# Nanobody design against ferrous iron transport protein A

Target, ferrous iron transport protein A from Actinomycetes: MPVPDPAVPPSDPGPVGSPTTGSTEAPGPGPADRLRATAPGTRVVVRSRIVSGFTDTLGELRSCDGTVAVIDTRGGPAQVVVAHVVAMRIVPPPPPRRSQRVPPG

Starting nanobody, numbered sequentially along the chain: QVQLVESGGGLVQAGGSLRLSCAASGSDAVTLEMGWYRQAPGKQRELVATIDIFYEINYADSVKGRFTISRDNAKNTVYLQMNSLKPEDTAVYYCRHVLLDGDYLEAYWGQGTQVTVSS

Here is the predicted structure of the unmutated complex.
């Protein structure tokens, strides 16, 4: 009788792999153009096409020269090739700091 | 403290419908992925449906065409519309949110809501 994995926390928010996308971008500026128009300092999540599928980059937009965007992520600055961007959203800034931060673990 | 609260479970006849909802409270954090999982007695917890921040959706094969997941970012809430319910859908349904809290991605689970489908 298989027992569900109650001791394994669902802590793997890795890239959202979608082997098939069932949706089409609506008409209007595409995600690459929206990223180019985003002000530096804006927090974004950006999905880029790569050889093996897609990758997501989350962080604060530092700069975009129309071809390459630099996004400050938790792991450091990441370069995103704007032409490879297939989706992006602006996300809110982090909440204000509180004394109840979640411990690393 | 992040808390996920499921609602909408209950007892329903086969062929009927239920709508589950799950709201996250205690954080202003961005939710990158919301989802529903279920566990029947003596079985492994299984994925039912997920929806990410880009509205990419993934369904278990057993629920495709009958269940519809959606999210409301303003309320930090995920929904599961369950139609054409079958006795095999009987399980505890758990919601899961993956939140960006400061520089951390963390997954949170609800405590579950019972769905019982009588034949």
């Amino acid at each position: 009788m298989p027992v569900p994995d109650p001791a394994v926390p669902p802590s793997d928010p890795g890239p959202v792999g979608s082997p098939t996308t069932g949706s089409t971008e609506a008409p209007g500026p595409g995600p690459a153009d929206r990223l180019r128009a985003t002000a530096p300092g804006t927090r974004v999540v950006v999905r880029s096409r790569i050889v093996s599928g897609f990758t997501d980059t989350l962080g604060e937009l530092r700069s975009c020269d129309g071809t390459v965007a630099v996004i400050d992520t938790r792991g450091g600055p990441a370069q995103v090739v704007v032409a490879h961007v297939v989706a992006m959203r602006i996300v809110p800034p982090p909440p204000p700091r509180r004394s109840q931060r979640v411990p690393p673990g | 403290q992040v808390q996920l609260v499921e609602s909408g479970g209950g007892l329903v006849q086969a062929g009927g419908s239920l709508r589950l909802s799950c709201a996250a409270s205690g954080s202003d954090a961005v939710t990158l992925e919301m989802g529903w999982y279920r566990q029947a007695p003596g079985k492994q917890r299984e994925l039912v449906a997920t929806i990410d921040i880009f509205y990419e959706i993934n369904y278990a094969d057993s629920v495709k065409g009958r269940f519809t997941i959606s999210r409301d970012n303003a309320k930090n809430t995920v929904y599961l519309q369950m139609n054409s319910l079958k006795p095999e859908d009987t399980a505890v349904y758990y919601c899961r949110h993956v939140l960006l809290d400061g520089d951390y991605l963390e997954a949170y689970w609800g405590q579950g809501t019972q769905v019982t489908v009588s034949s």

All structures and binding outcomes here are computational predictions, and none has been measured.

1. The first variant carries D28→W in the binder's CDR1, where the aspartate rests against target P95. It is a poorer predicted binder than the starting design, which remains the baseline. The model cannot place the variant reliably, so there are no new contacts to interpret. Tryptophan can stack well on proline, but nothing suggests that it profits from doing so here.

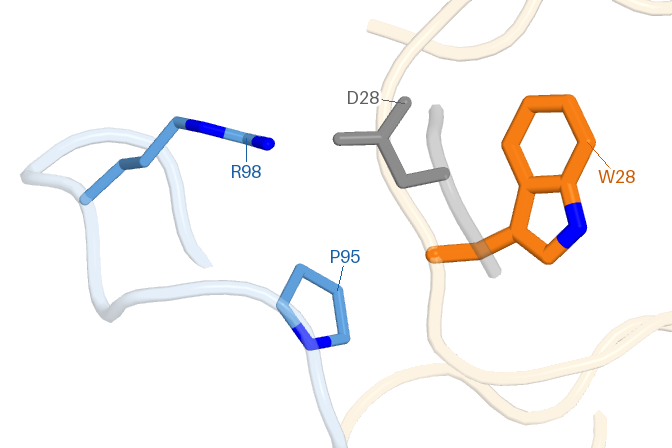
Binder D28→W near target P95 and R98, overlaid on the earlier pose, with the old side chain gray, the new one orange and target residues blue. Here and below, any dashes link polar atoms that lie close in one sampled model; the discussion ignores those that don't recur across predictions.

2. This variant combines I53→M in CDR2 with D103→L in CDR3. Binder I53 lies against target V45, while D103 touches target R74 and forms a backbone hydrogen bond with it. The calculation disfavors the pair, and the baseline stays. No dependable binding mode emerges, and this variant alone cannot show which replacement is responsible.

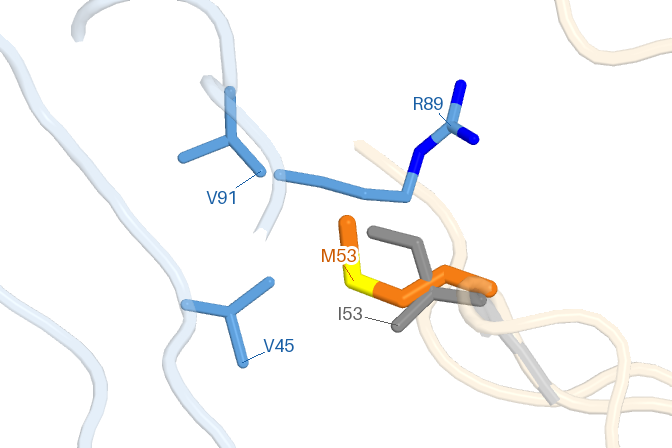
Binder I53→M with target V45, R89 and V91, overlaid on the earlier pose.

3. Here I53→M is made alone, exchanging the branched side chain beside target V45 for a longer, more flexible one. The replacement is predicted to be deleterious and is not kept. The pose is again uncertain, leaving the cause unexplained. Methionine is enough to lower the prediction in this background, so the previous result says little about D103→L.

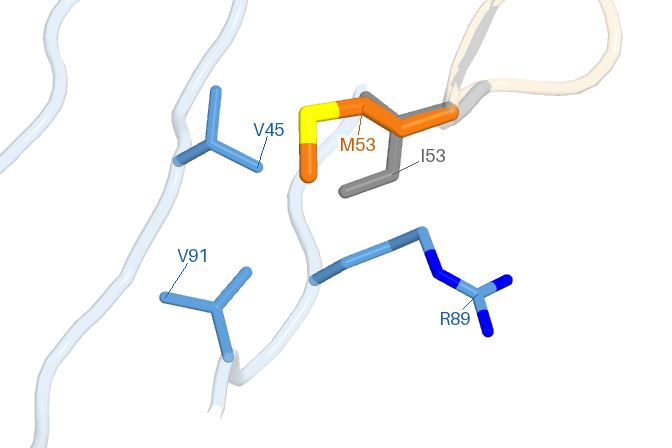
The single binder replacement I53→M beside target V45, R89 and V91, overlaid on the earlier pose.

4. Two CDR3 neighbors change together, L105→V and E106→W. Binder L105 contacts P13 in the target's proline-rich N-terminal stretch, and E106 has no consistent partner. The modelled interface deteriorates, and both are dropped. With no trustworthy pose to inspect, the shorter reach of valine and the added bulk of tryptophan are both possible causes.

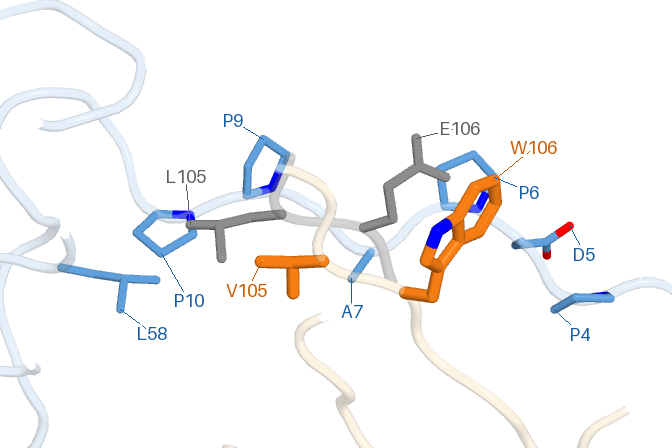
Binder L105→V and E106→W with target P4, D5, P6, A7, P9, P10 and L58.

5. The replacements are L32→Y in CDR1 and Y104→G in CDR3. Binder L32 only grazes target L58, and Y104 lies against target R74. This variant is a much better predicted binder and becomes the baseline. The nanobody shifts, Y32 forms a hydrogen bond with target D56, and G104 keeps only marginal contact with R74. Binder L100 also loses its contact with target R43. The tyrosine hydroxyl is a natural partner for a strand aspartate, and glycine may let CDR3 settle differently, but the two contributions cannot be separated.

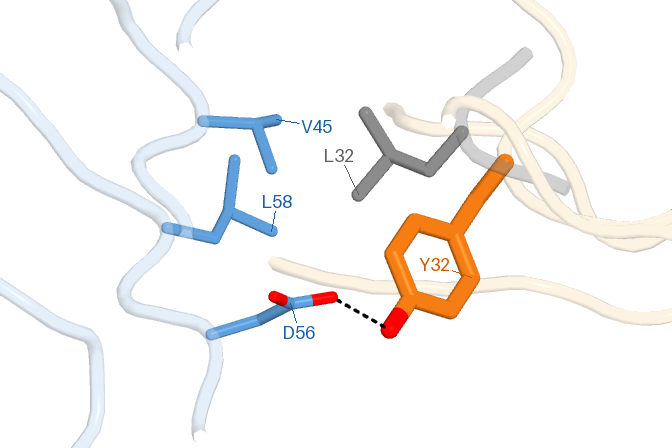
Binder L32→Y with target V45, D56 and L58.

6. E56→I in CDR2 is paired with L100→Q in CDR3. Binder E56 brushes target R47, while L100 sits against target L58 and V91. The calculation strongly disfavors the variant, so neither replacement is retained. Its position on the target is unresolved. A polar amide plausibly suits the hydrophobic L58 and V91 poorly, although removing a negative charge near R47 could also matter.

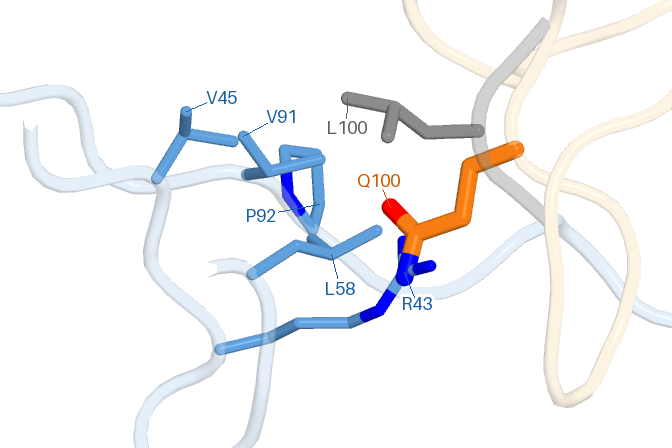
Binder L100→Q among target R43, V45, L58, V91 and P92, overlaid on the earlier pose.

7. Y32→S puts a much smaller hydroxyl-bearing residue at the binder position that hydrogen-bonds to target D56. The result is a poorer predicted binder, and tyrosine stays. Serine still forms a hydrogen bond with D56, but the pose moves: binder V30 trades target P92 for L58, and binder D101 gains a salt bridge with target R74. The hydrogen bond alone therefore seems insufficient to explain tyrosine's value. Its ring may fill space and let the bond form with the nanobody in a more favorable position.

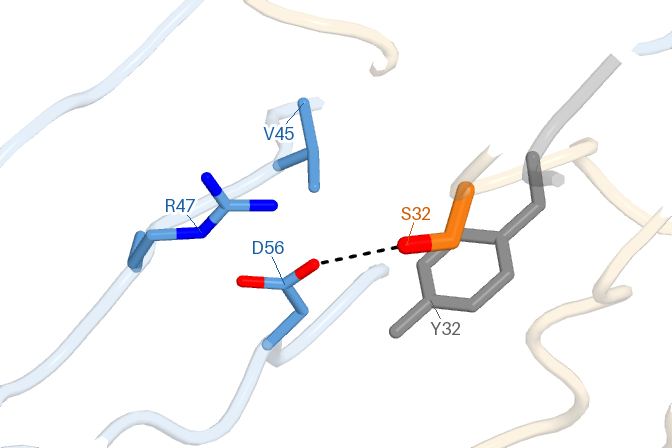
Binder Y32→S with target V45, R47 and D56.

8. Adjacent CDR2 residues are enlarged by D52→E and I53→F. Binder D52 forms a salt bridge with target R47, and I53 now has only light contact with target V45 and R89. The pair is predicted to be strongly deleterious and is discarded. The model finds no convincing arrangement for the complex. Glutamate preserves the charge but may be too long for the salt bridge, or the rigid phenyl ring may not fit beside it.

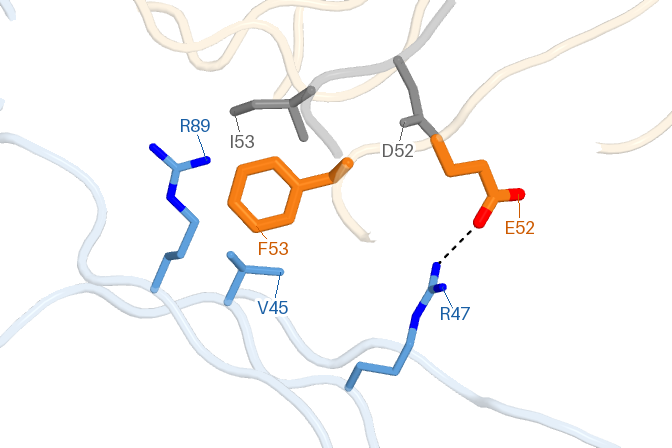
Binder D52→E and I53→F with target V45, R47 and R89.

9. This variant alters charge through D28→K and I53→E. In the baseline, binder D28 skims target P95, and I53 is at the margin of target V45 and R89. The modelled interface deteriorates sharply, leaving the baseline unchanged. No reliable pose is available. Glutamate could in principle pair with R89, but it would also bring a charge next to the nonpolar V45, and the charge reversal at position 28 may carry its own cost.

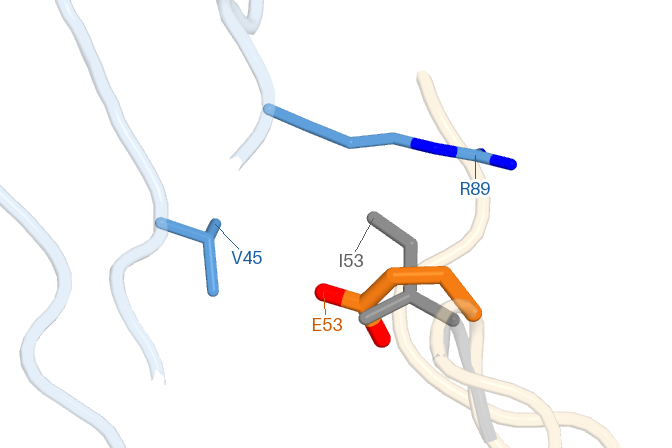
Binder I53→E beside target V45 and R89, overlaid on the earlier pose.

10. Within CDR1, D28→T accompanies Y32→L, which restores the starting leucine. Binder D28 makes glancing contact with target P95, and Y32 hydrogen-bonds to target D56. The variant is a much poorer predicted binder and is set aside. Its docking is uncertain, but a leucine side chain cannot supply the bond to D56. That fits a preference for tyrosine here, though the threonine may share responsibility.

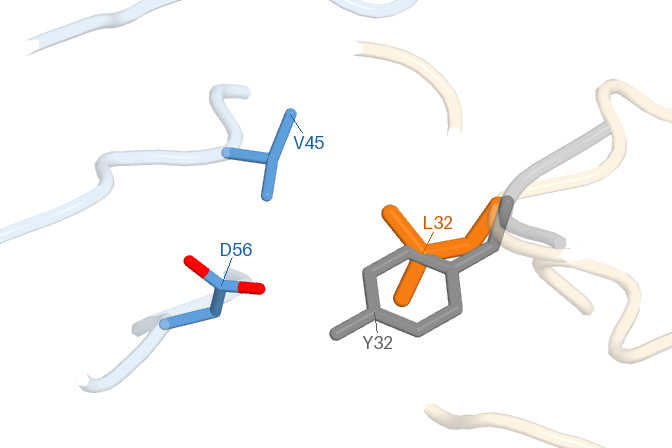
Binder Y32→L with target V45 and D56.

11. L100→F and G104→L both add bulk to CDR3. Binder L100 contacts target L58 and V91, while G104 scarcely reaches target R74. The calculation disfavors the combination, and the baseline holds. In a shifted pose, F100 touches target V45 as well as L58 and V91, and L104 rests against R74. The added contacts do not account for the decline. The ring may displace the loop, or the loop may need glycine's freedom at position 104.

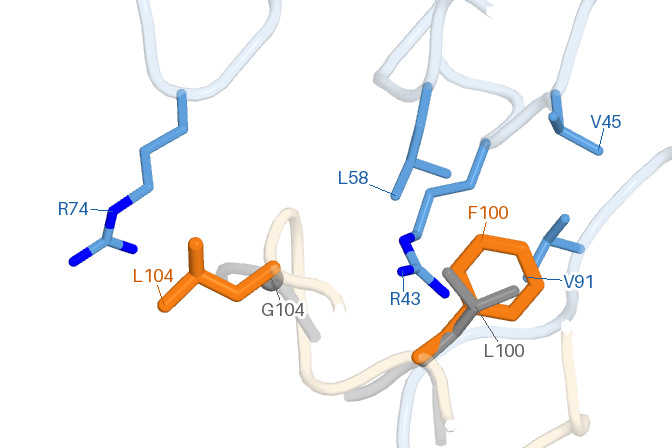
Binder L100→F and G104→L with target R43, V45, L58, R74 and V91.

12. I53→M is made again, now in the baseline containing Y32 and G104, where the isoleucine only lightly meets target V45 and R89. The replacement is predicted to be beneficial and is carried forward. The pose adjusts, and M53 lies firmly against both residues. Its longer, flexible chain probably spans a gap that opened when the nanobody shifted in variant 5. The same replacement was disfavored in variant 3, so its value depends on the rest of the binder.

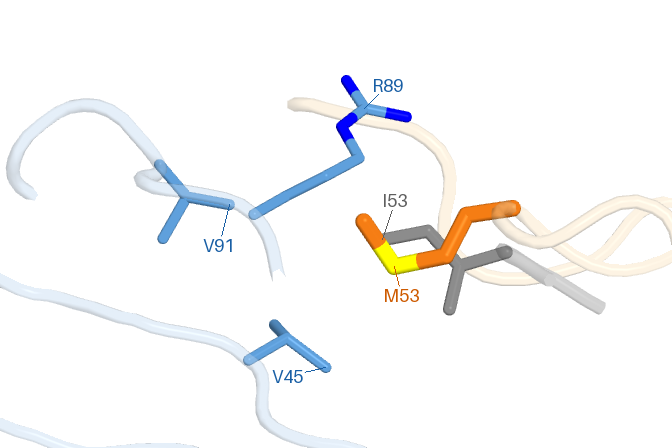
Binder I53→M with target V45, R89 and V91.

13. M53→V shortens the binder side chain that lies against target V45 and R89. The modelled interface deteriorates markedly, so methionine is retained. After a change of pose, V53 touches R89 and makes a backbone hydrogen bond with it, but no longer reaches V45. The new bond apparently cannot make up for the lost hydrophobic contact, which supports the idea that this pose needs length at position 53.

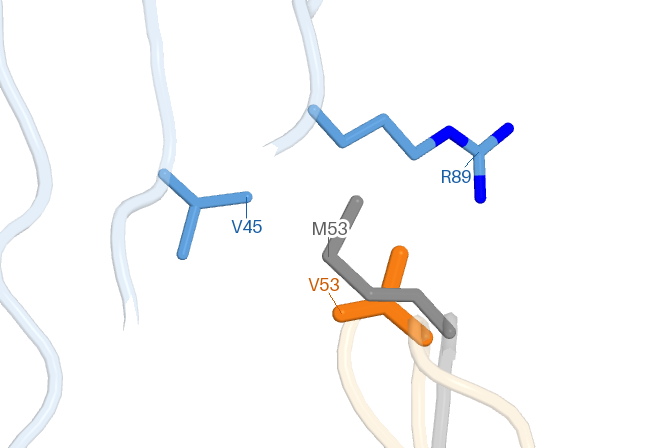
Binder M53→V with target V45 and R89, with the old binder overlaid on the new pose.

14. F54→W enlarges the CDR2 aromatic residue that nestles among target V45, R47, A87, M88 and R89. This replacement is predicted to be strongly deleterious, and phenylalanine stays. Tryptophan keeps all those partners and adds a hydrogen bond to target D56, while the nanobody moves. The contacts alone do not explain the loss. One possibility is that the site fits a phenyl ring closely and accepts the larger indole only by disturbing the rest of the interface.

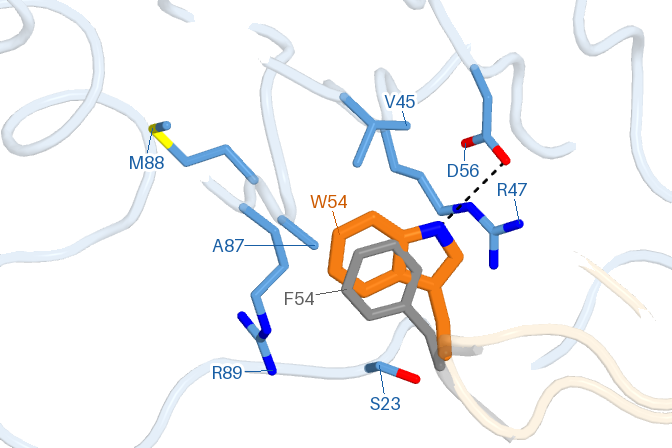
Binder F54→W with target S23, V45, R47, D56, A87, M88 and R89, with the old binder overlaid on the new pose.

15. E33→K in CDR1 is combined with L100→I in CDR3. Binder E33 has no persistent target contact, and L100 currently touches target V45 and L58. The variant is favored by the calculation and becomes the baseline. The pose shifts, I100 contacts L58 and V91, and binder V30 loses target P92. Like the glutamate before it, K33 has no regular partner. Isoleucine's branching may suit this hydrophobic patch, but an indirect effect of the charge reversal cannot be excluded.

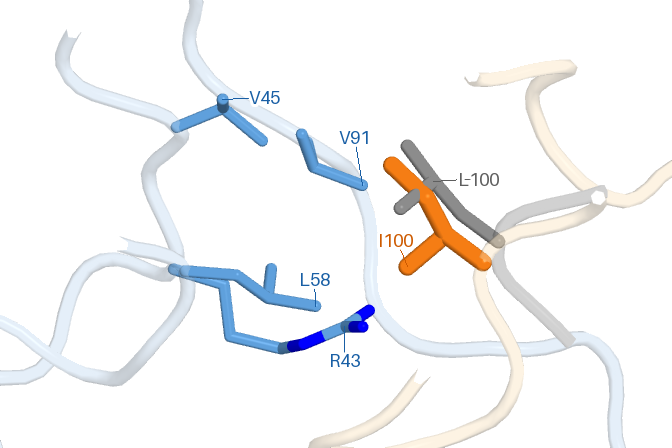
Binder L100→I with target R43, V45, L58 and V91.

16. Y55→D in CDR2 is made together with D103→L in CDR3. Binder Y55 has no stable contact with the target, and D103 lies against target R74. The modelled interface improves, and both replacements are kept. L103 extends across target R43, G59, T73 and R74, and binder V30 regains target P92, while D55 stays without a steady partner. Leucine probably benefits from lying along the nonpolar portions of the arginine and threonine side chains. D55 could contribute by complementing the arginine-rich surface from a distance, so neither replacement can take sole credit.

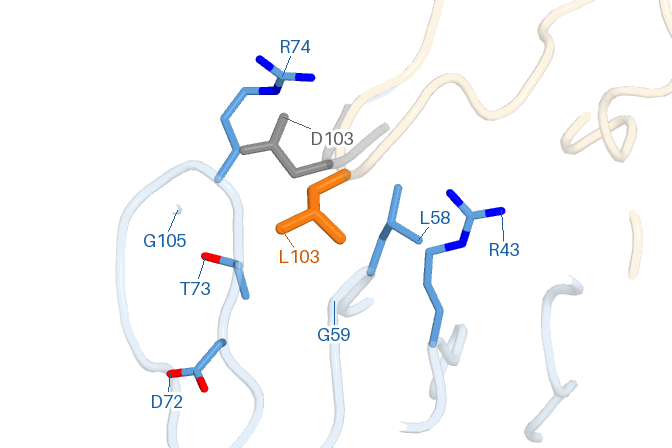
Binder D103→L with target R43, L58, G59, D72, T73, R74 and G105, with the old binder overlaid on the new pose.

Variant 16 is the best design overall and a much better predicted binder than the starting nanobody, with a confidently modelled interface. It carries L32→Y, E33→K, I53→M, Y55→D, L100→I, D103→L and Y104→G.

Final sequence: QVQLVESGGGLVQAGGSLRLSCAASGSDAVTYKMGWYRQAPGKQRELVATIDMFDEINYADSVKGRFTISRDNAKNTVYLQMNSLKPEDTAVYYCRHVLIDGLGLEAYWGQGTQVTVSS

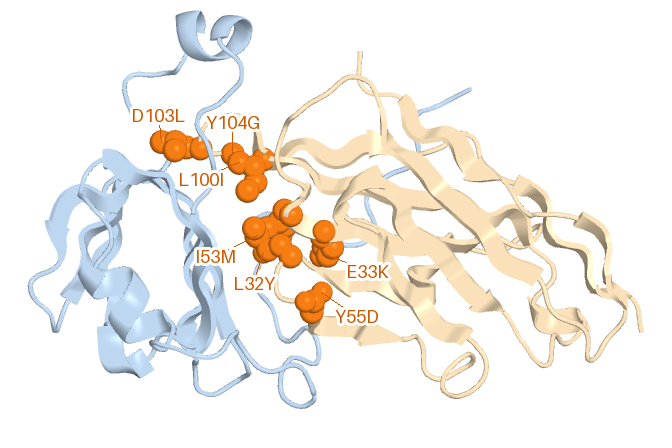
The whole final complex, with the target pale blue, the binder pale orange and side chains that differ from the start shown as orange spheres.

The predictions favor a binder that covers the target's strands with closely fitted nonpolar side chains and a few well-placed polar groups. In CDR2, phenylalanine at 54 occupies the site formed by target V45, R47 and A87 to R89, next to the salt bridge from binder D52 to R47. Position 53 favors a long, flexible methionine reaching target V45 and R89, though only in the background containing Y32 and G104. In CDR1, position 32 favors tyrosine, which offers target D56 both a hydrogen bond and surface contact, while binder V30 covers target V91 and P92.

In CDR3, the favored design has a branched aliphatic residue at 100 against target L58 and V91, leucine at 103 between target R43 and R74, and glycine at 104, although each arrived with a second replacement. Binder G102 makes a backbone hydrogen bond with target R43. Binder R96, V98 and L105 hold the target's N-terminal stretch at V8 and P10, and binder E56 touches target F54.

The calculations argue against tryptophan at binder positions 28 and 54, serine at 32 and valine at 53. On the weaker evidence of paired replacements, they also discourage a longer acid at 52, an aromatic or charged residue at 53, and a polar or aromatic residue at 100. Extra hydrogen bonds, salt bridges and contacts all appear in disfavored variants, so the predictions seem to reward a side chain's fit within the whole pose more than any single added interaction.